The target was the acyl carrier protein from Sphingomonadaceae.

Target sequence: MSNLEKIKQIVAKQLGRDPEEFDESTNLAEAGYESLDVIETIFAVEEEFDISVNFQANDMDAAGVQTVGDIVKLVEAEVAKKAGR

Starting antibody Fv, numbered sequentially along each chain (H: marks heavy, L: light, and target residues have no prefix): VH: QVQLVQSGAEVKKPGASVKVSCKASGYTFTDYHMNWVRQAPRQGLEWMGMINPKKGSTRYAQKFKDRVTMTRDTSTSTVYMELSSLRSEDTAVYYCARSLYPNSPRGIDYWGQGTLVTVSS VL: DIVMTQTPLSLSVTPGQPASISCRSSESLVYILGFNLLYWYLHKPGQPPQLLIYLNSHRFSGVPDRFSGSGSGTDFTLKISRVEAEDVGVYYCMQGLQLPPTFGGGTKVEIK

Computed backbone of the complex, before any changes:
């Protein structure tokens, strides 16, 4: 299962919807996400991918997570850091 | 209603081990990590580690890594913390405490009543 | 590890008066979307610690609205608008940004 598919399942479960309704371009706010929902999703993503990330404002723009694809990019960056270390 | 009920107070000699239990109720036990935090007399709160009750996997604070073991029994919704090679400075109240978010180690919401462990000669 | 520093060490407050507790972290606690991973706890005599504020500014279930959190980055404040007898205890801040989570040294609040 790809990183995108895993993340779609987390998002869909949080919203009580079908993973097939989502793709990389899906806007989280338009899909019904509030800001606290995004944080809870990131926390669940950390557990799913066995990553322990330290996101700081200087490392990540607060407005930079708007789509499912943005979450995928965060995961891939953190997985790459873990593998390249 | 979330409840965390811990085993009773213990008195131990230096060099012994102690095993404290924490029985959870009022929520889906396997969905939330369980933390262990202690407080020595006249001191602040110190995180010791946590367990993912679904997987049984653990993360320990470096200070306790060689002396602490955390386990769980999903059939009784109980977590255990065992601290070995006890010293007098391990005298403290030991708390189990649930992680705030499902499937995430971040944050702590509900705490057990605490278990006093006294280590004395 | 992130060091959390609380001031003052103790407060003696007349009932009905405000109280303010400061927490400073050795590193910024800002996380994604501008949330600060900072938590406030009250440890009342004879009880386990209880969560008051999560993510710096959100009150936990059942916490009265006289409690509020503010600040950002490395400087945080817990305010009690009108201290009541039931608010007596030791207040702790905690950071949840890095493992291990770490606590401030505590601030004892008493009624005078």
């Amino acid at each position: 299962m790809s990183n995108l598919e895993k993340i779609k399942q987390i998002v869909a479960k949080q919203l009580g919807r079908d993973p097939e309704e989502f793709d990389e371009s899906t806007n989280l706010a338009e899909a019904g996400y509030e800001s606290l929902d995004v944080i809870e999703t990131i926390f669940a993503v950390e557990e799913e991918f066995d990553i322990s990330v330290n996101f700081q404002a200087n490392d990540m723009d607060a407005a930079g997570v708007q789509t499912v694809g943005d979450i995928v990019k965060l995961v891939e960056a953190e997985v790459a850091k873990k593998a390249g270390r | 209603q979330v409840q965390l009920v811990q085993s009773g107070a213990e008195v131990k000699k230096p060099g012994a081990s102690v095993k404290v239990s924490c029985k959870a109720s009022g929520y889906t036990f396997t969905d939330y990590h369980m933390n262990w935090v202690r407080q020595a007399p006249r001191q602040g709160l110190e995180w010791m580690g946590m367990i993912n009750p679904k997987k049984g996997s653990t993360r320990y604070a470096q200070k306790f890594k060689d002396r602490v073991t955390m386990t769980r029994d999903t059939s009784t919704s109980t977590v255990y913390m065992e601290l070995s090679s006890l010293r007098s400075e391990d005298t403290a109240v030991y708390y189990c405490a649930r992680s705030l978010y499902p499937n995430s180690p971040r944050g702590i919401d509900y705490w057990g009543q605490g278990t006093l462990v006294t280590v004395s000669s | 590890d992130i060091v959390m520093t609380q001031t003052p060490l103790s407060l003696s407050v007349t009932p009905g008066q405000p109280a303010s507790i400061s927490c400073r972290s050795s590193e910024s606690l800002v996380y994604i979307l501008g949330f600060n991973l900072l938590y406030w706890y009250l440890h009342k005599p004879g009880q386990p610690p209880q969560l008051l504020i999560y993510l710096n500014s959100h009150r936990f279930s059942g916490v009265p609205d006289r409690f509020s959190g503010s600040g950002s980055g490395t400087d945080f404040t817990l305010k009690i608008s009108r201290v009541e007898a039931e608010d007596v205890g030791v207040y702790y801040c905690m950071q949840g940004l890095q493992l291990p989570p770490t606590f401030g040294g505590g601030t004892k609040v008493e009624i005078k």

Nothing here was measured; all structures and binding effects are computational predictions.

## Step 1: L:Y31L/L:H58L

After L:Y31L/L:H58L, the binder was predicted to hold the target more loosely than the parent sequence, the best design so far. L:Tyr31 had rested against Ile39, Ile42 and Phe43 and hydrogen-bonded to Glu46, while L:His58 touched Leu36. A leucine side chain cannot make that hydrogen bond, but the variant could not be placed reliably, leaving the cause uncertain. The edits were dropped.

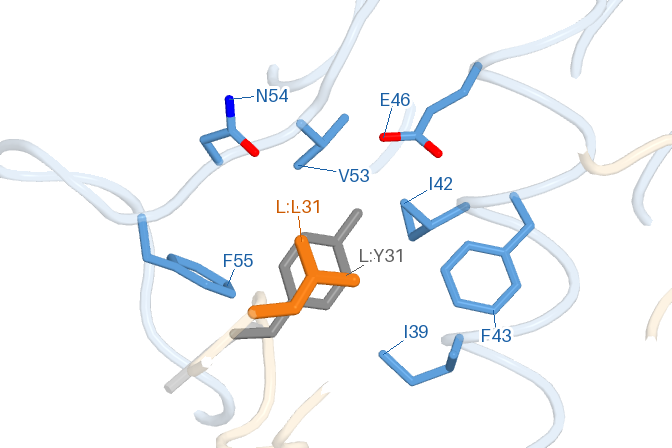
L:Y31L near Ile39, Phe43 and Glu46, with the old side chain gray, the new one orange and target residues blue. Each close-up shows one of several predicted models, with close polar atoms joined by dashes; the text goes by what most predictions agree on, which may be fewer bonds.

## Step 2: L:L33F/L:L97F

Per the model, L:L33F/L:L97F probably left recognition intact. L:Phe33 kept the leucine's contact with Val38 but not Ala62, L:Phe97 still met Asn54, and L:Ile32 lost Met60. The larger rings apparently added nothing, and the parent sequence stayed.

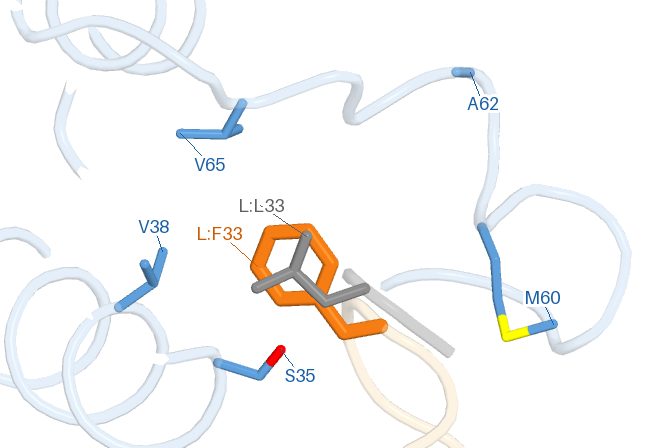
L:L33F beside Val38, Met60 and Ala62.

## Step 3: H:H33D/L:Y31G

The predicted grip of the H:H33D/L:Y31G variant loosened greatly, and it was discarded. H:His33 had hydrogen-bonded to Glu47, which aspartate would likely repel, and glycine removed the whole L:Tyr31 side chain. Either could have mattered, but no dependable binding arrangement emerged.

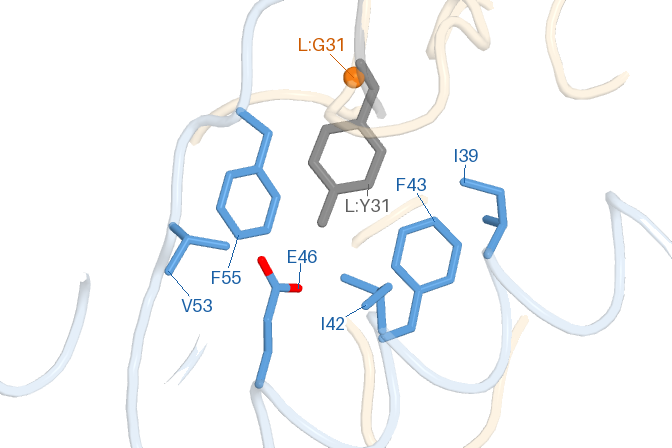
L:Y31G, laid onto the earlier design's pose, near Ile39, Phe43 and Glu46.

## Step 4: H:D109G/L:I32L

For H:D109G/L:I32L, the model returned essentially unaltered binding. Neither residue at H:109 touched the target steadily. L:Leu32 met Ile42 where isoleucine had met Met60 and Val65; L:Leu33 gained Ile39, and L:Val30 lost Ala57. This looked like an even exchange of hydrophobic contacts, and neither edit was adopted.

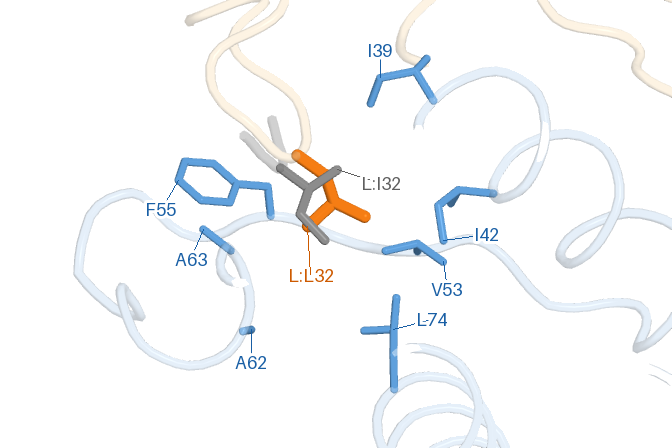
L:I32L among Ile39, Ile42, Val53 and Phe55.

## Step 5: L:V30K/L:H58F

With L:V30K/L:H58F, the modelled binder held on about as tightly as the parent sequence, which was retained. L:Lys30 gave up valine's contact with Ala57, suggesting that it was worth little. L:Phe58 leaned on Leu36 as histidine had.

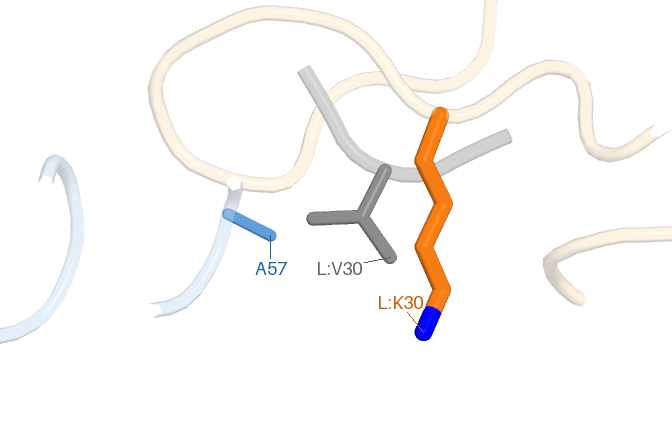
L:V30K near Ala57.

## Step 6: H:S104G/L:Y31E

According to the model, H:S104G/L:Y31E probably impaired recognition severely, and the pair was dropped. Both original residues had touched Phe43. Glutamate at L:31 would also face the like-charged Glu46, although without a trustworthy pose that repulsion remained an inference.

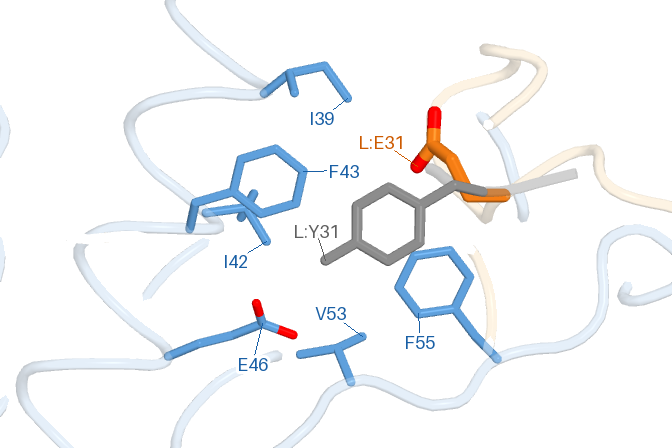
L:Y31E near Ile42, Phe43 and Glu46.

## Step 7: H:N103S/L:V30H

The computed grip of H:N103S/L:V30H neither tightened nor loosened. Serine, like asparagine, only grazed Phe43, Ala44 and Glu47. L:His30 let go of Ala57, and H:Asn52 lost its hydrogen bond to Glu47, so neither contact seemed essential. The parent sequence stood.

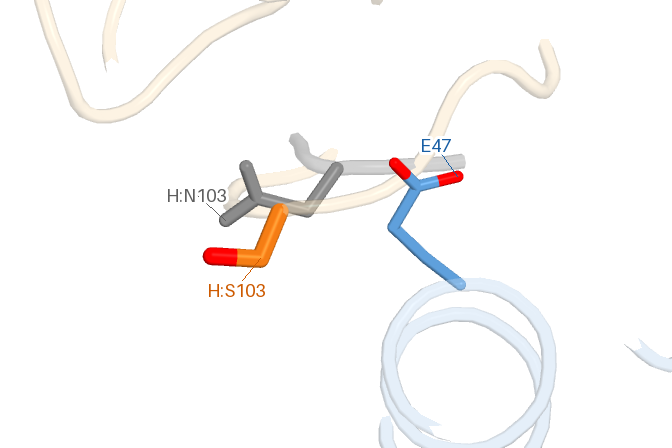
H:N103S near Glu47.

## Step 8: L:V30L/L:Q98W

The prediction for L:V30L/L:Q98W was roughly unchanged binding. L:Leu30 left Ala57 and just brushed Phe55, while L:Trp98 settled against Asn54, which glutamine had hardly reached. L:Ile32 lost Val65. Gains and losses may have cancelled, and the variant was set aside.

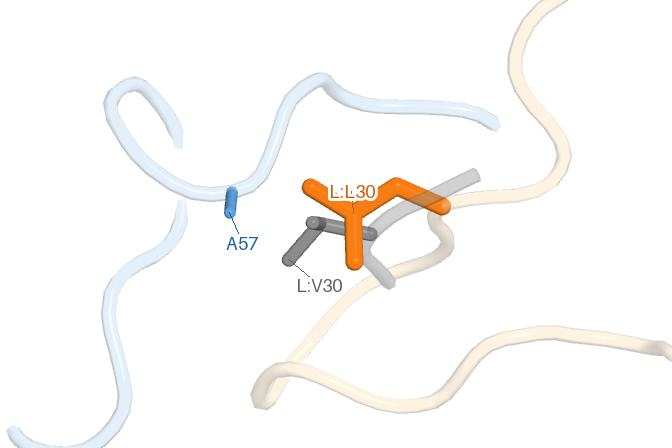
L:V30L near Ala57.

## Step 9: H:P102K/L:V30L

After H:P102K/L:V30L, the binder was predicted to hold on more tightly, and it became the parent sequence. H:Lys102 skimmed Ala44, whereas proline had made no lasting contact, and L:Leu30 again traded Ala57 for a faint touch on Phe55. H:Arg106 gained a hydrogen bond to Ser52, and L:Ile32 lost Met60. Removing a rigid proline may have let the heavy chain's third binding loop adjust, but neither edit was tested alone.

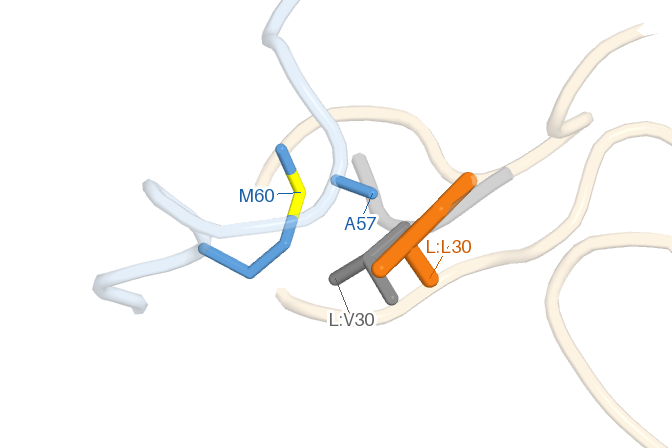
L:V30L with Ala57 and Met60.

## Step 10: H:Y101H/L:I32L

Per the model, H:Y101H/L:I32L probably enhanced recognition, and both edits joined the parent sequence. H:His101 kept tyrosine's packing against Glu40 and Phe43 and added a hydrogen bond to Glu40, a natural partner for a ring NH. Position L:32, which in the previous parent touched Ile39 and Phe55, now met the hydrophobic trio Ile42, Val53 and Phe55. H:Asn103 and the H:Lys102 backbone also formed hydrogen bonds to Gln14. The two edits' contributions could not be separated.

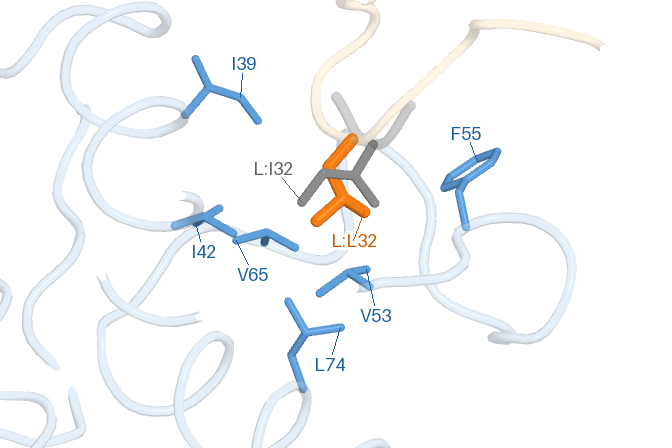
L:I32L among Ile39, Ile42, Val53 and Phe55.

## Step 11: H:H33Y/H:R106W

The modelled grip of H:H33Y/H:R106W loosened sharply, and the edits were rejected. H:Tyr33 preserved histidine's contacts with Glu47. H:Trp106 still lay against Phe43 but lacked arginine's salt bridge to Glu46 and hydrogen bond to Ser52. Those polar losses were a plausible cause, though L:Leu32 also lost Val53 while L:Tyr31 gained Ile42.

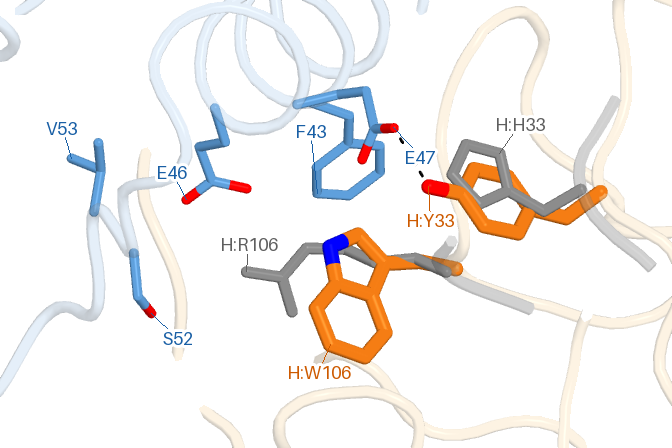
H:H33Y/H:R106W with Phe43, Glu46, Glu47 and Ser52.

## Step 12: H:N103V/L:L55N

For H:N103V/L:L55N, the model gave strongly impaired binding. H:Val103 packed against Ala44, but both hydrogen bonds to Gln14 disappeared. L:Asn55 put a polar group near Leu36 and Ile39 and lost leucine's glancing contact with Phe43. Each edit may have mismatched its surroundings, and neither was kept.

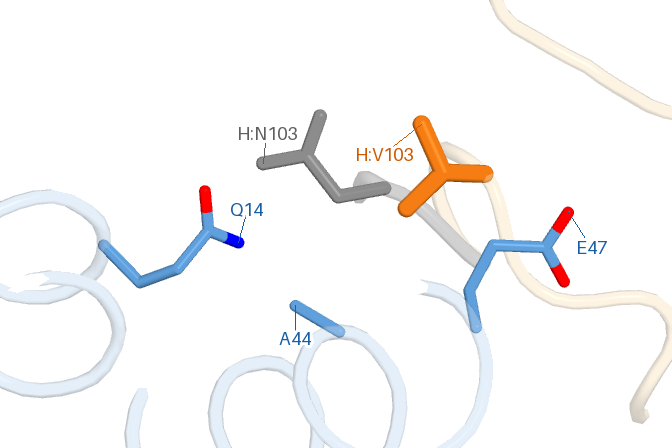
H:N103V near Gln14, Ala44 and Glu47.

## Step 13: H:K55G/L:L32D

After H:K55G/L:L32D, the binder was expected to hold on about as tightly as the parent sequence, which stayed. Glycine removed only a marginal contact with Glu48. L:Asp32 left Ile42 and Val53, lay against Asn54 and Phe55, and hydrogen-bonded to the backbone of Phe55 and Gln56. H:Asp31 formed a salt bridge with Lys13, whose backbone H:Lys102 also engaged. These gains may have offset the lost packing and the broken bonds to Gln14 and between H:Asn52 and Glu47.

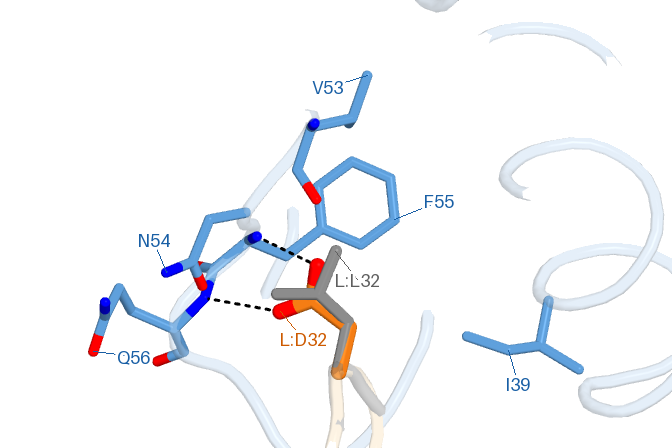
L:L32D near Asn54, Phe55 and Gln56, with the old binder laid onto the new pose.

## Step 14: H:H101Y/H:N103G

By the model's estimate, H:H101Y/H:N103G probably damaged recognition badly, and the pair was discarded. Tyrosine still packed against Glu40 and Phe43 but made no hydrogen bond to Glu40. Both Gln14 bonds vanished, and L:Leu32 lost Val53. Nothing replaced these contacts, and glycine may also have made the loop too flexible.

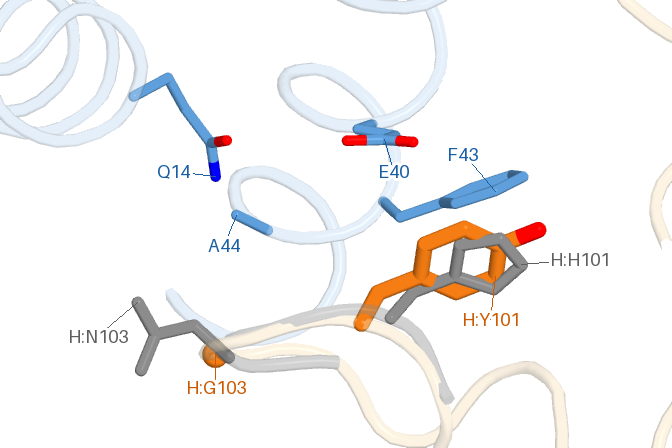
H:H101Y/H:N103G with Gln14, Glu40, Phe43 and Ala44.

## Step 15: H:R59S/L:L33I

The predicted grip of H:R59S/L:L33I slackened greatly, so the parent sequence remained. Serine removed H:Arg59's salt bridge to Glu47. L:Ile33 sat against the charged Asp61 instead of Val38 and Ile39, presumably a poorer home for a hydrophobic side chain. Packing of H:His33 on Glu47 and H:His101 on Glu40 also lapsed. Either edit could have been responsible.

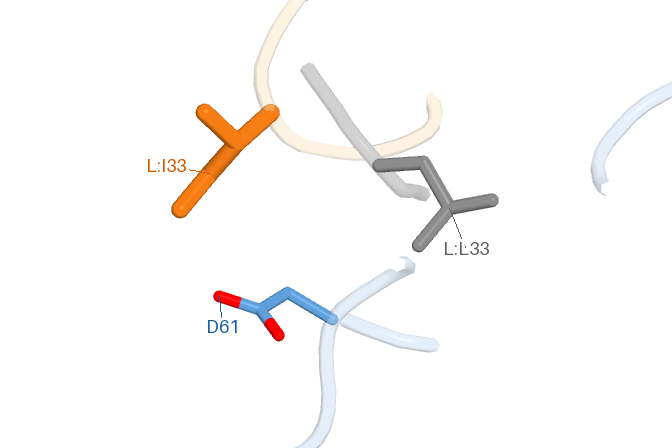
L:L33I beside Asp61, with the old binder laid onto the new pose.

## Step 16: L:Y31K/L:Y54R

The computed result for L:Y31K/L:Y54R was about the same binding, and the edits were not adopted. L:Lys31 surrendered tyrosine's packing but formed a salt bridge with Glu46 and a hydrogen bond to the Val53 backbone. L:Arg54 only grazed Leu36 and Glu40, where tyrosine had packed against Leu36. Contacts with Lys13 again appeared as the Gln14 bonds broke. Unlike leucine, glycine or glutamate, lysine offered Glu46 a hydrogen-bond donor, which may explain why it was tolerated.

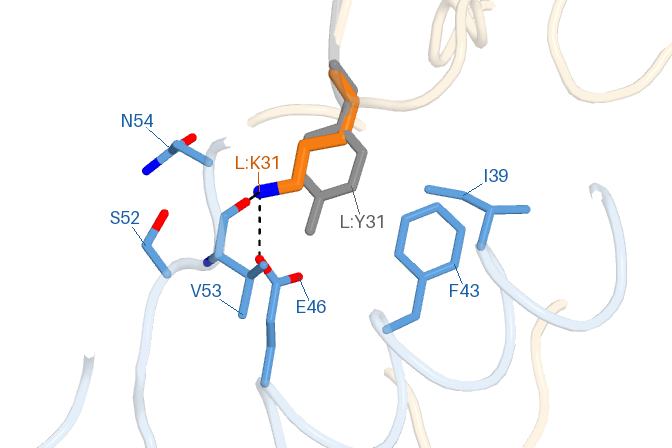
L:Y31K near Phe43, Glu46 and Val53, with the old binder laid onto the new pose.

## Step 17: L:S28H/L:G34L

After L:S28H/L:G34L, the binder was predicted to hold on far more loosely, and both edits were dropped. L:His28 lost serine's slight contact with Gln56, while L:Leu34 reached Ile39; glycine had merely skimmed Ala62. Across the interface, the heavy chain lost its hydrogen bonds to Gln14 and Ser52. Added bulk may have shifted the fit, but the local contacts did not explain so large a loss.

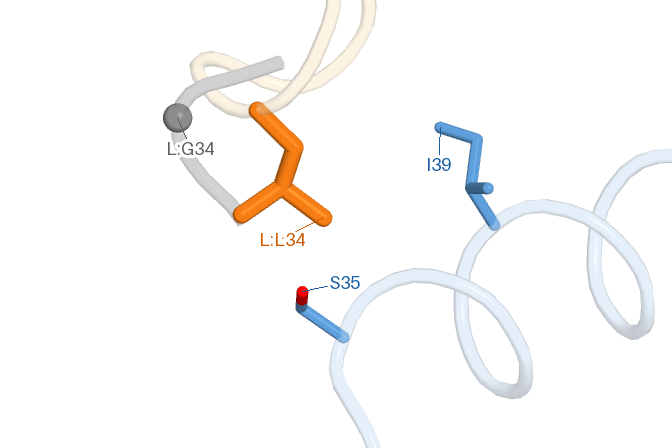
L:G34L near Ser35 and Ile39.

## What the predictions favor

The best design came from step 10 and carried H:Y101H/H:P102K/L:V30L/L:I32L. It was predicted to bind far better than the start, with moderate confidence in its modelled interface.

Final sequence: VH: QVQLVQSGAEVKKPGASVKVSCKASGYTFTDYHMNWVRQAPRQGLEWMGMINPKKGSTRYAQKFKDRVTMTRDTSTSTVYMELSSLRSEDTAVYYCARSLHKNSPRGIDYWGQGTLVTVSS VL: DIVMTQTPLSLSVTPGQPASISCRSSESLLYLLGFNLLYWYLHKPGQPPQLLIYLNSHRFSGVPDRFSGSGSGTDFTLKISRVEAEDVGVYYCMQGLQLPPTFGGGTKVEIK

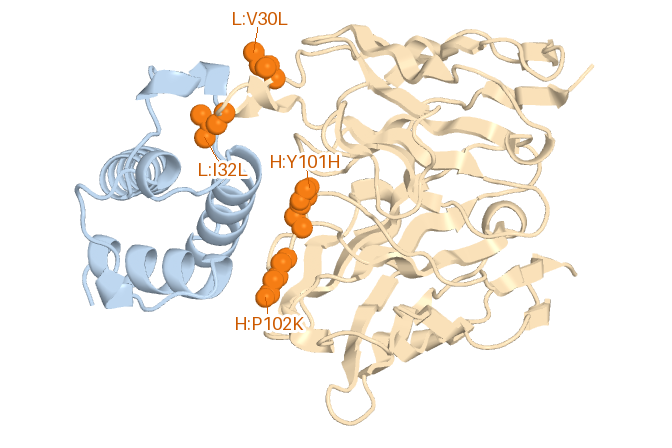
The final complex, with the target pale blue, the binder pale orange and side chains that differ from the start as orange spheres.

The predictions favor giving the target's helical glutamates donors or positive charges: H:His101 for Glu40, H:Arg106 and tyrosine or lysine at L:31 for Glu46, and H:His33 and H:Arg59 for Glu47. They also favor covering its hydrophobic surface, with L:Leu33 and L:Phe35 over Leu36, Val38 and Ile39, and with L:Tyr31, L:Leu37, H:His101, H:Ser104 and H:Arg106 around Phe43. Leucine suited L:32, although aspartate bonding to the target backbone was tolerated, and L:30 accepted varied side chains.

Because every edit came paired, the cautions are inferences. The predictions argue against acids facing Glu46 or Glu47, removing either salt-bridging arginine, adding bulk at L:Gly34, and giving up the Gln14 bonds of H:Lys102 and H:Asn103 without new polar contacts in return.